Mutating a minibinder against dephospho-CoA kinase

The target is dephospho-CoA kinase from Desulfurobacteriaceae.

Target sequence: MLVGITGNIGSGKSTVSNILKSLGYPVFNADIIGKKVLLKGRRGYKAVVKEFGTEILKEDGEIDTKKLASMVFSDKKSLDKLTSITHPLILEEISFIKRIYTDSIVFVEAAVLFEYGWQELFDFVVLVFAYKGQRFLRASRRFDLKEVIRRESFQLPYGKKLEYSDFLICNTENVLHLKEQVLNLVHYLEELET

Starting binder sequence: SEEEEKEEEKFEKLVEFLKEKIAKKGGRIDEQDLFVLLKVLARAMSAGEPIGSLLDSKDEEARKLAKLYLTEEEREEVRRFAESLAGQ

Backbone model:
Amino acid sequence: MLVGITGNIGSGKSTVSNILKSLGYPVFNADIIGKKVLLKGRRGYKAVVKEFGTEILKEDGEIDTKKLASMVFSDKKSLDKLTSITHPLILEEISFIKRIYTDSIVFVEAAVLFEYGWQELFDFVVLVFAYKGQRFLRASRRFDLKEVIRRESFQLPYGKKLEYSDFLICNTENVLHLKEQVLNLVHYLEELET
Amino acid sequence: SEEEEKEEEKFEKLVEFLKEKIAKKGGRIDEQDLFVLLKVLARAMSAGEPIGSLLDSKDEEARKLAKLYLTEEEREEVRRFAESLAGQ
């Protein structure tokens, strides 16, 4: 069973993933998968360097993913070119994970699961909710306000995500309350597997 | 977009309103029950459909949960609040 974990910036997806890992479940991250396919010698490297030029490379020959993100942020055509190369490779990797875990439960954390229309690949989708004020406060530990606003503006509102989600986690209280909901989730999923 | 931001604010207000109604009675709504009720209300608000009482939903589970958590008066208050949000 392939389970997607999604939610808007600062909702606590990574905290949910860490609790799941501590319970012994395999959890993958779509952003990490995306960076791995761009490593030197991997399938995305050559095509991305050909498209964006060698100026995106660091001194060691690896793609500077921060610089690449900055370049595509200001230009939708460049973003579309990048995603046309990387998303098929990411989806191939997630599909491979799905085949490995046919008879067990595996999670993939994917912040932009709905924005890119990936929901149909997953057997089950978990939506992690928190109020905007909570999300922005939490996200401000990693990003300045302009970056938080930019990332939020790319994401669909929660009202639209509810329809395509199978389970809601409300990260609106404390970590103990969040852990209780993650335990309820895994109990529910284990019953579906049986 | 500015429209998507307003839609998100309306959704958050709806979540808050439902939780507060139940909390005032010393109760707590299970997150999955909340999820079922929110889906019905958000769909009705988004589709421009009449926001009747939750008892008018075709979703049998949503009707049962609405009766479990809310009195008749509270269901009418939820309807009026959701209509107010949809009219913004």

Every structure and outcome here is computed by a predictive model, not measured.

1. Does the E8Q+E31K variant gain or lose predicted affinity? It loses a great deal. In the starting binder, E8 on helix 1 forms a salt bridge with target R135, rests against P157 and Y158, and hydrogen-bonds to the Y158 backbone. Binder E31, on helix 2, lies against target C170 and Q181 and hydrogen-bonds to H177. With one charge removed and the other reversed, the binder cannot be placed reliably, and we cannot separate the two effects. The starting sequence remains the working design.

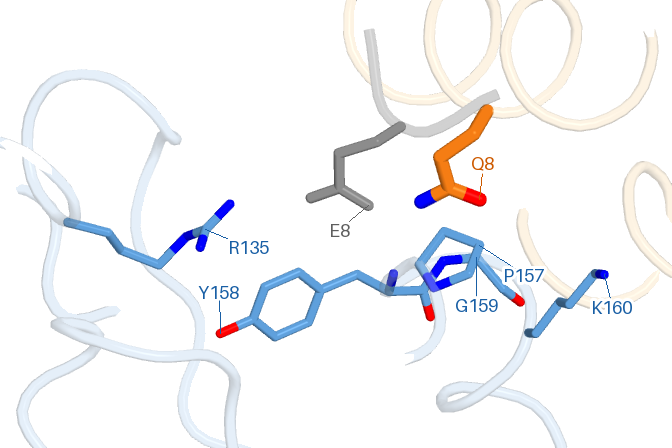
E8Q, overlaid on the earlier pose near target R135, P157 and Y158, with the old side chain gray, the new one orange and target residues blue. Throughout, dashed lines are the polar contacts of just the one model drawn; only those that persist from model to model count as bonds in the text.

2. Suppose we introduce E8A+L70F: what happens to binding? It is predicted to increase. Binder A8 gives up the salt bridge and hydrogen bond and only grazes target P157, while loop position 70 makes no lasting target contact as either residue. The contacts do not explain the gain, but the bridge from position 8 appears dispensable. Both mutations enter the working design.

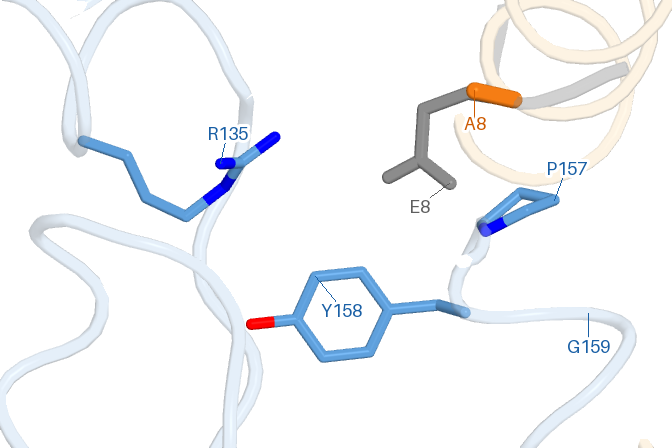
E8A beside target R135, P157 and Y158.

3. Would R28Y+Q32V be preferred over the working design? No, it is predicted to bind far worse. Binder R28, in a loop, leans on target H177, a contact that tyrosine loses. On helix 2, V32 still touches target F167 but lacks the amide with which Q32 hydrogen-bonds to the L168 backbone. Either loss could matter, and a new contact between binder E7 and target P157 does not compensate.

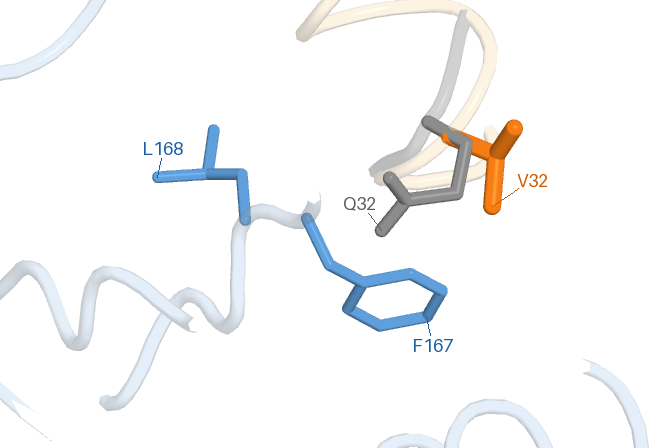
Q32V beside target F167 and L168.

4. Does R80E raise or lower affinity? Neither; predicted affinity is about the same. Position 80, on binder helix 4, has no consistent contact with the target before or after, which probably explains why even a charge reversal is tolerated. The working design keeps R80.

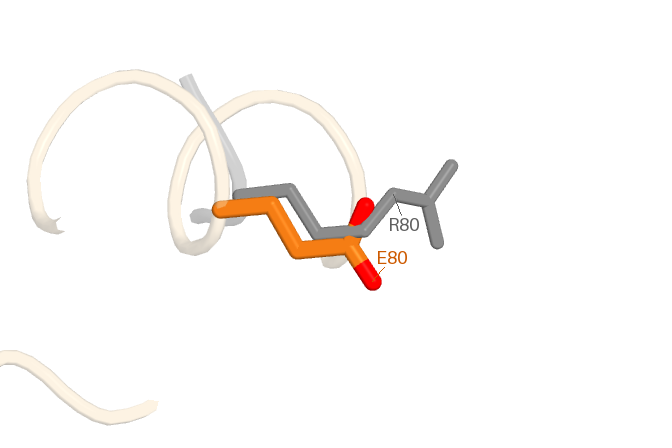
R80E, with no target residue near enough to be drawn.

5. What happens to binding if we make R28N+F35H? Modelled binding decreases. The shorter N28 no longer reaches target H177. On binder helix 2, F35 lies across target L162, S165, D166, F167 and L168; histidine keeps most of this and hydrogen-bonds to the L162 backbone, but loses F167. A smaller, more polar ring may suit this partly hydrophobic patch less well, though R28N could equally be responsible. Neither mutation is kept.

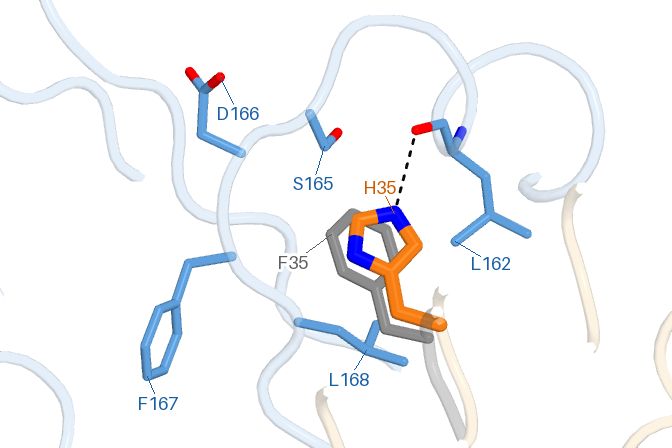
F35H against target L162, S165, D166, F167 and L168.

6. Would we choose E4N+A8Q over the working design? Yes, it is predicted to bind better. Near the start of binder helix 1, E4 only brushes target L156, P157 and K160, whereas N4 settles against P157. Q8 recovers the packing on P157 and Y158 and the hydrogen bond to the Y158 backbone, which needs no charge. Binder E7 also meets P157. The pair plausibly seats this end of the helix more snugly, and it joins the working design.

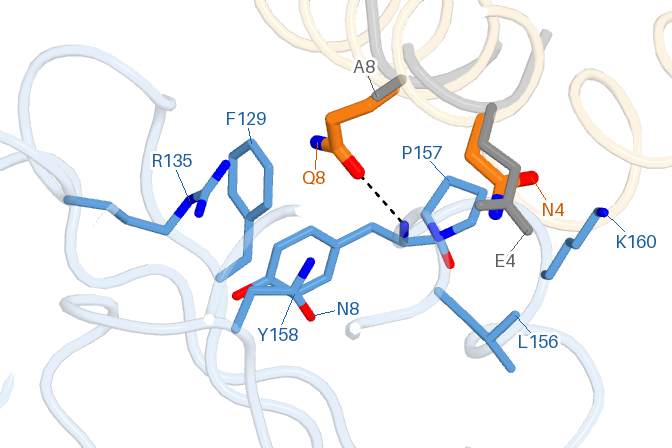
A8Q and E4N near target R135, P157, Y158 and K160.

7. Is affinity gained or lost with E7Q+L34I? It is lost, in the prediction. Binder Q7 rests on target P157 just as E7 does, while on helix 2, I34 loses the faint touch of L34 on target C170. Elsewhere, binder K19 gains a hydrogen bond to target T172, but the salt bridge from binder R43 to target E163 disappears. That loss may contribute, although we cannot assign it to either mutation. The working design stands.

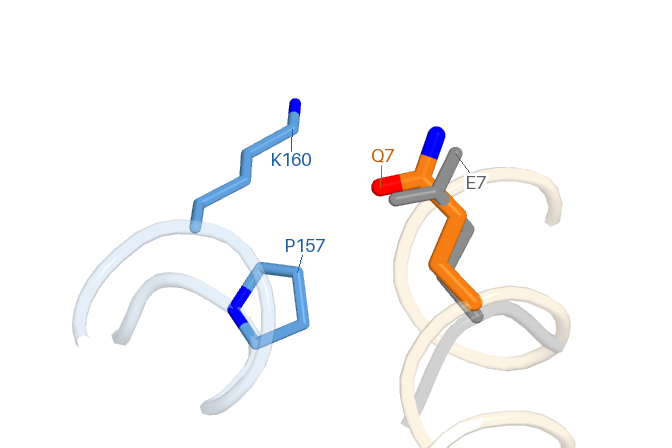
E7Q beside target P157 and K160.

8. Say we introduce E31R: how does binding respond? Predicted binding drops sharply. Arginine still lies against target C170 and Q181, but the hydrogen bond to H177 is gone, and binder F35 loses target F167. New contacts from binder K19 to target T172 and binder K39 to target E163 do not make up for this. The site seems to favor a carboxylate that can accept a hydrogen bond over a long, positive side chain, which also casts suspicion on E31K in the first candidate. E31 stays.

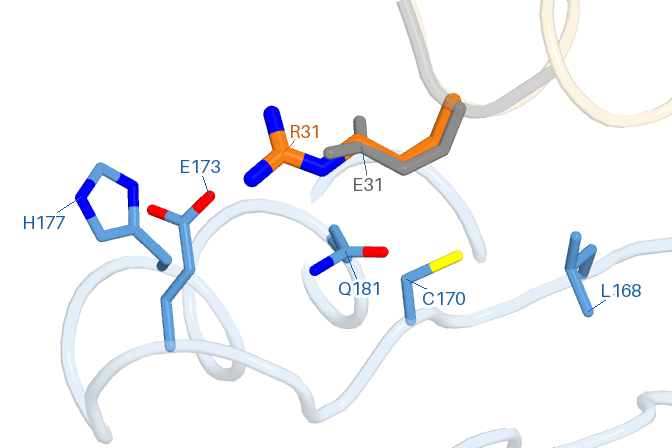
E31R among target C170, H177 and Q181.

9. Would V15F engage the target better than the working design? No, the two are predicted to bind about equally. On binder helix 1, V15 sits against the rings of target F129 and Y131. Phenylalanine keeps both and also reaches C170. There seems to be room for a larger hydrophobic group but no clear reward for it, so V15 remains.

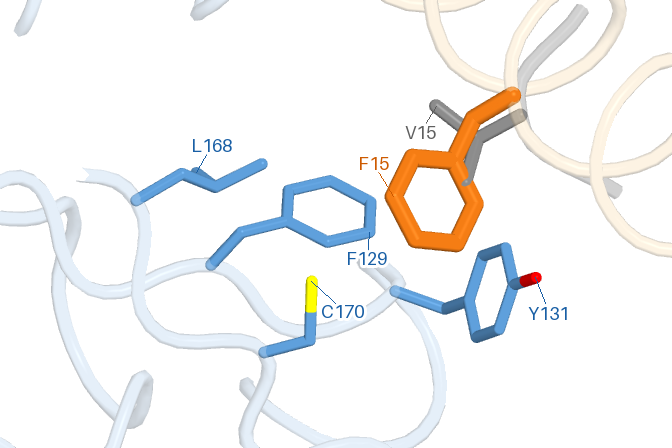
V15F beside target F129, Y131 and C170.

10. Does L34I on its own gain or lose affinity? It loses heavily in the model. The light contact with target C170 vanishes, the binder shifts on the target, and binder E16 comes away from target Y131. Isoleucine branches closer to the backbone than leucine, so it may disturb how helix 2 packs within the binder. Why the predicted penalty is smaller alongside E7Q is unclear from the contacts. L34 is retained.

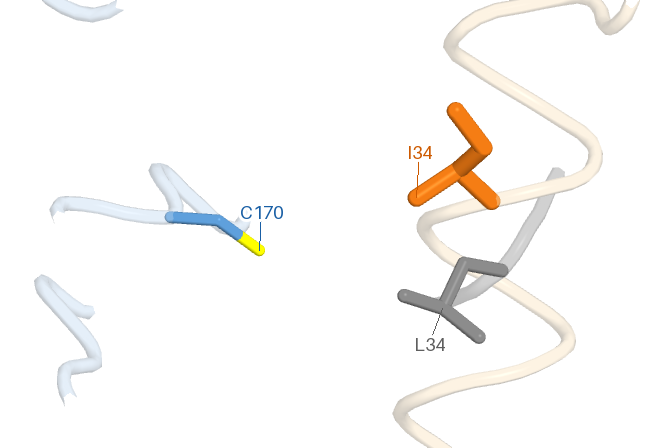
L34I near target C170.

11. If we bring in L38F+A42P, what becomes of binding? It is predicted to fall steeply. On binder helix 2, L38 skims target L162 and L168, and A42 skims L162. The candidate has no reliable bound arrangement, so there are no new contacts to read. Proline tends to break helices, and phenylalanine might crowd position 38; either could be the cause. The working design is unchanged.

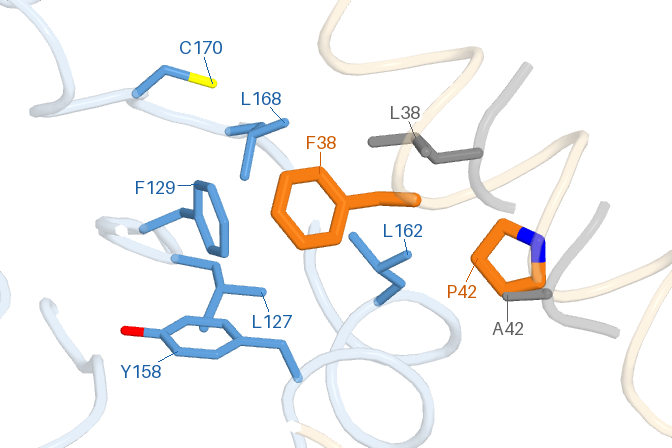
L38F and A42P, overlaid on the earlier pose near target F129, L162 and L168.

12. Would A42F be preferred to the working design? Yes, its predicted binding is stronger. Where binder A42 scarcely reaches target L162, F42 lies against G159. Glycine has no side chain, so it likely leaves an open patch of backbone that a flat ring can cover. With only one mutation here, the credit is clear, and F42 is carried forward.

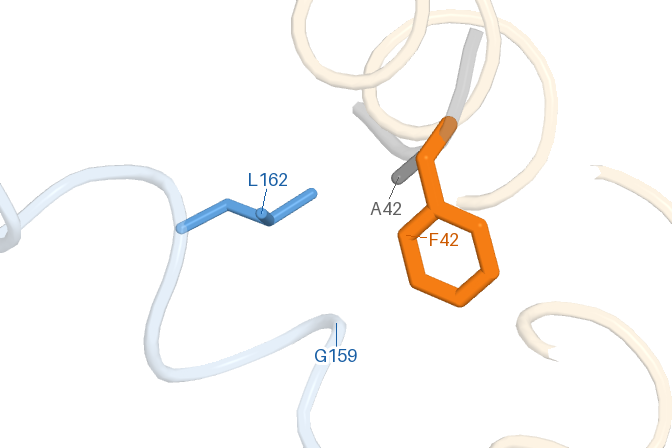
A42F beside target G159 and L162.

13. Does affinity rise or fall with E7V+Q8W? It falls a long way in the prediction. Binder E7 lies against target P157 and K160, and valine loses both. W8 spreads over target F129, R135, P157 and Y158 but lacks glutamine's hydrogen bond to the Y158 backbone. New hydrogen bonds from binder K19 to target T172 and binder K39 to the target S165 backbone do not rescue it. Since alanine at position 8 manages without the Y158 bond, tryptophan's bulk or the loss of E7 seems the likelier cause. Both mutations are dropped.

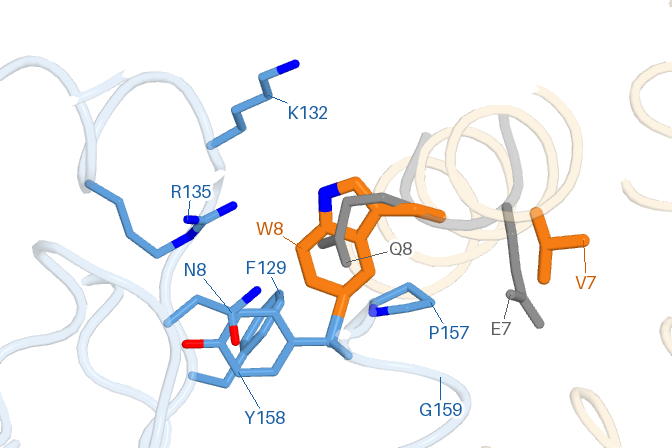
Q8W and E7V near target F129, R135, P157 and Y158.

14. Suppose we make K19A: what does binding do? Predicted binding stays roughly where it is. Binder K19, on helix 1, only brushes target Y131, T172 and E173, and alanine makes no regular contact. The lysine appears to contribute little, consistent with its T172 hydrogen bond turning up in several candidates that fare worse. The working design keeps K19.

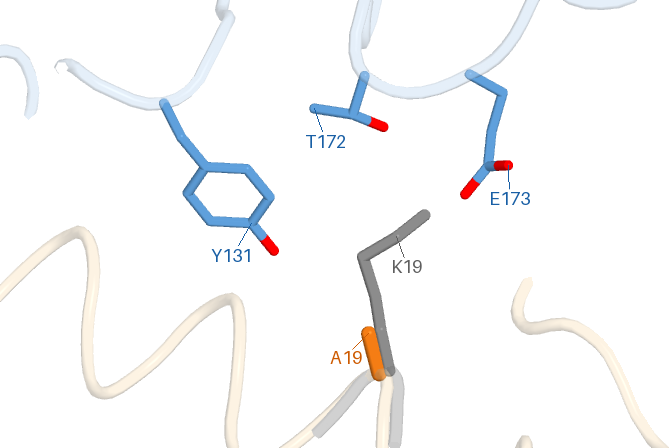
K19A near target Y131, T172 and E173.

15. Would F11M+E31M be a better choice than the working design? No, it is predicted to bind much more weakly. On binder helix 1, F11 nestles among target F129, Y158, G159 and L162; the flexible methionine loses G159. M31 keeps target C170 and Q181 but, like arginine, makes no hydrogen bond to H177. Binder K19 again bonds to target T172. The result fits a need for E31, though losing the ring at position 11 may also hurt. Neither mutation is adopted.

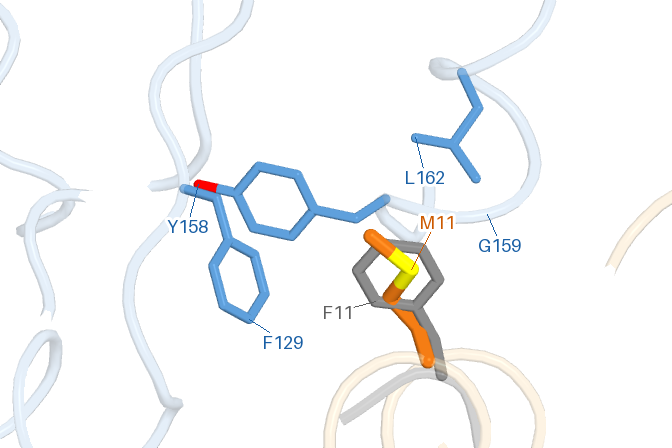
F11M among target F129, Y158, G159 and L162.

The best design overall is candidate 12, which differs from the start by E4N+E8Q+A42F+L70F. It has a confidently modelled interface and is predicted to bind far better than the starting binder.

Final binder sequence: SEENEKEQEKFEKLVEFLKEKIAKKGGRIDEQDLFVLLKVLFRAMSAGEPIGSLLDSKDEEARKLAKLYFTEEEREEVRRFAESLAGQ

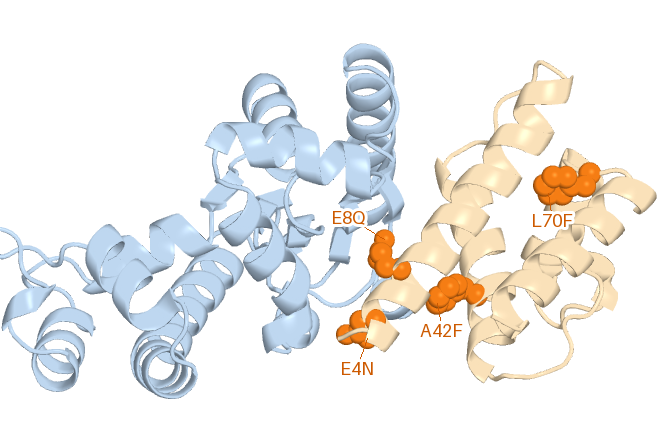
The whole final complex, with the target pale blue, the binder pale orange and the side chains that differ from the start as orange spheres.

What, then, does this target want? The predictions favor hydrophobic side chains at the center of the interface: binder F11 and V15 against the target surface around F129, F35 across L162, F167 and L168, and F42 over G159. Near target P157, they favor the neutral amides of binder N4 and Q8, which in the final model hydrogen-bond to target K160 and the Y158 backbone, respectively, with binder E7 alongside.

Among the other polar contacts, the clearest preference is for binder E31, hydrogen-bonded to target H177. Binder R28 at H177 and Q32 at the L168 backbone also look worth keeping, though they change only in pairs of mutations. Binder E12 and R43 form salt bridges to target R135 and E163, but neither is mutated.

The predictions argue against a positive charge at binder position 31 and isoleucine at 34 and, less certainly, against proline in helix 2 or bulky rings at 8 and 38. Positions 15, 19 and 80 tolerate the changes tried without benefit. Extra contact alone is no guarantee of better predicted binding; the favored changes fill out the interface while preserving its hydrophobic center and its bond to target H177.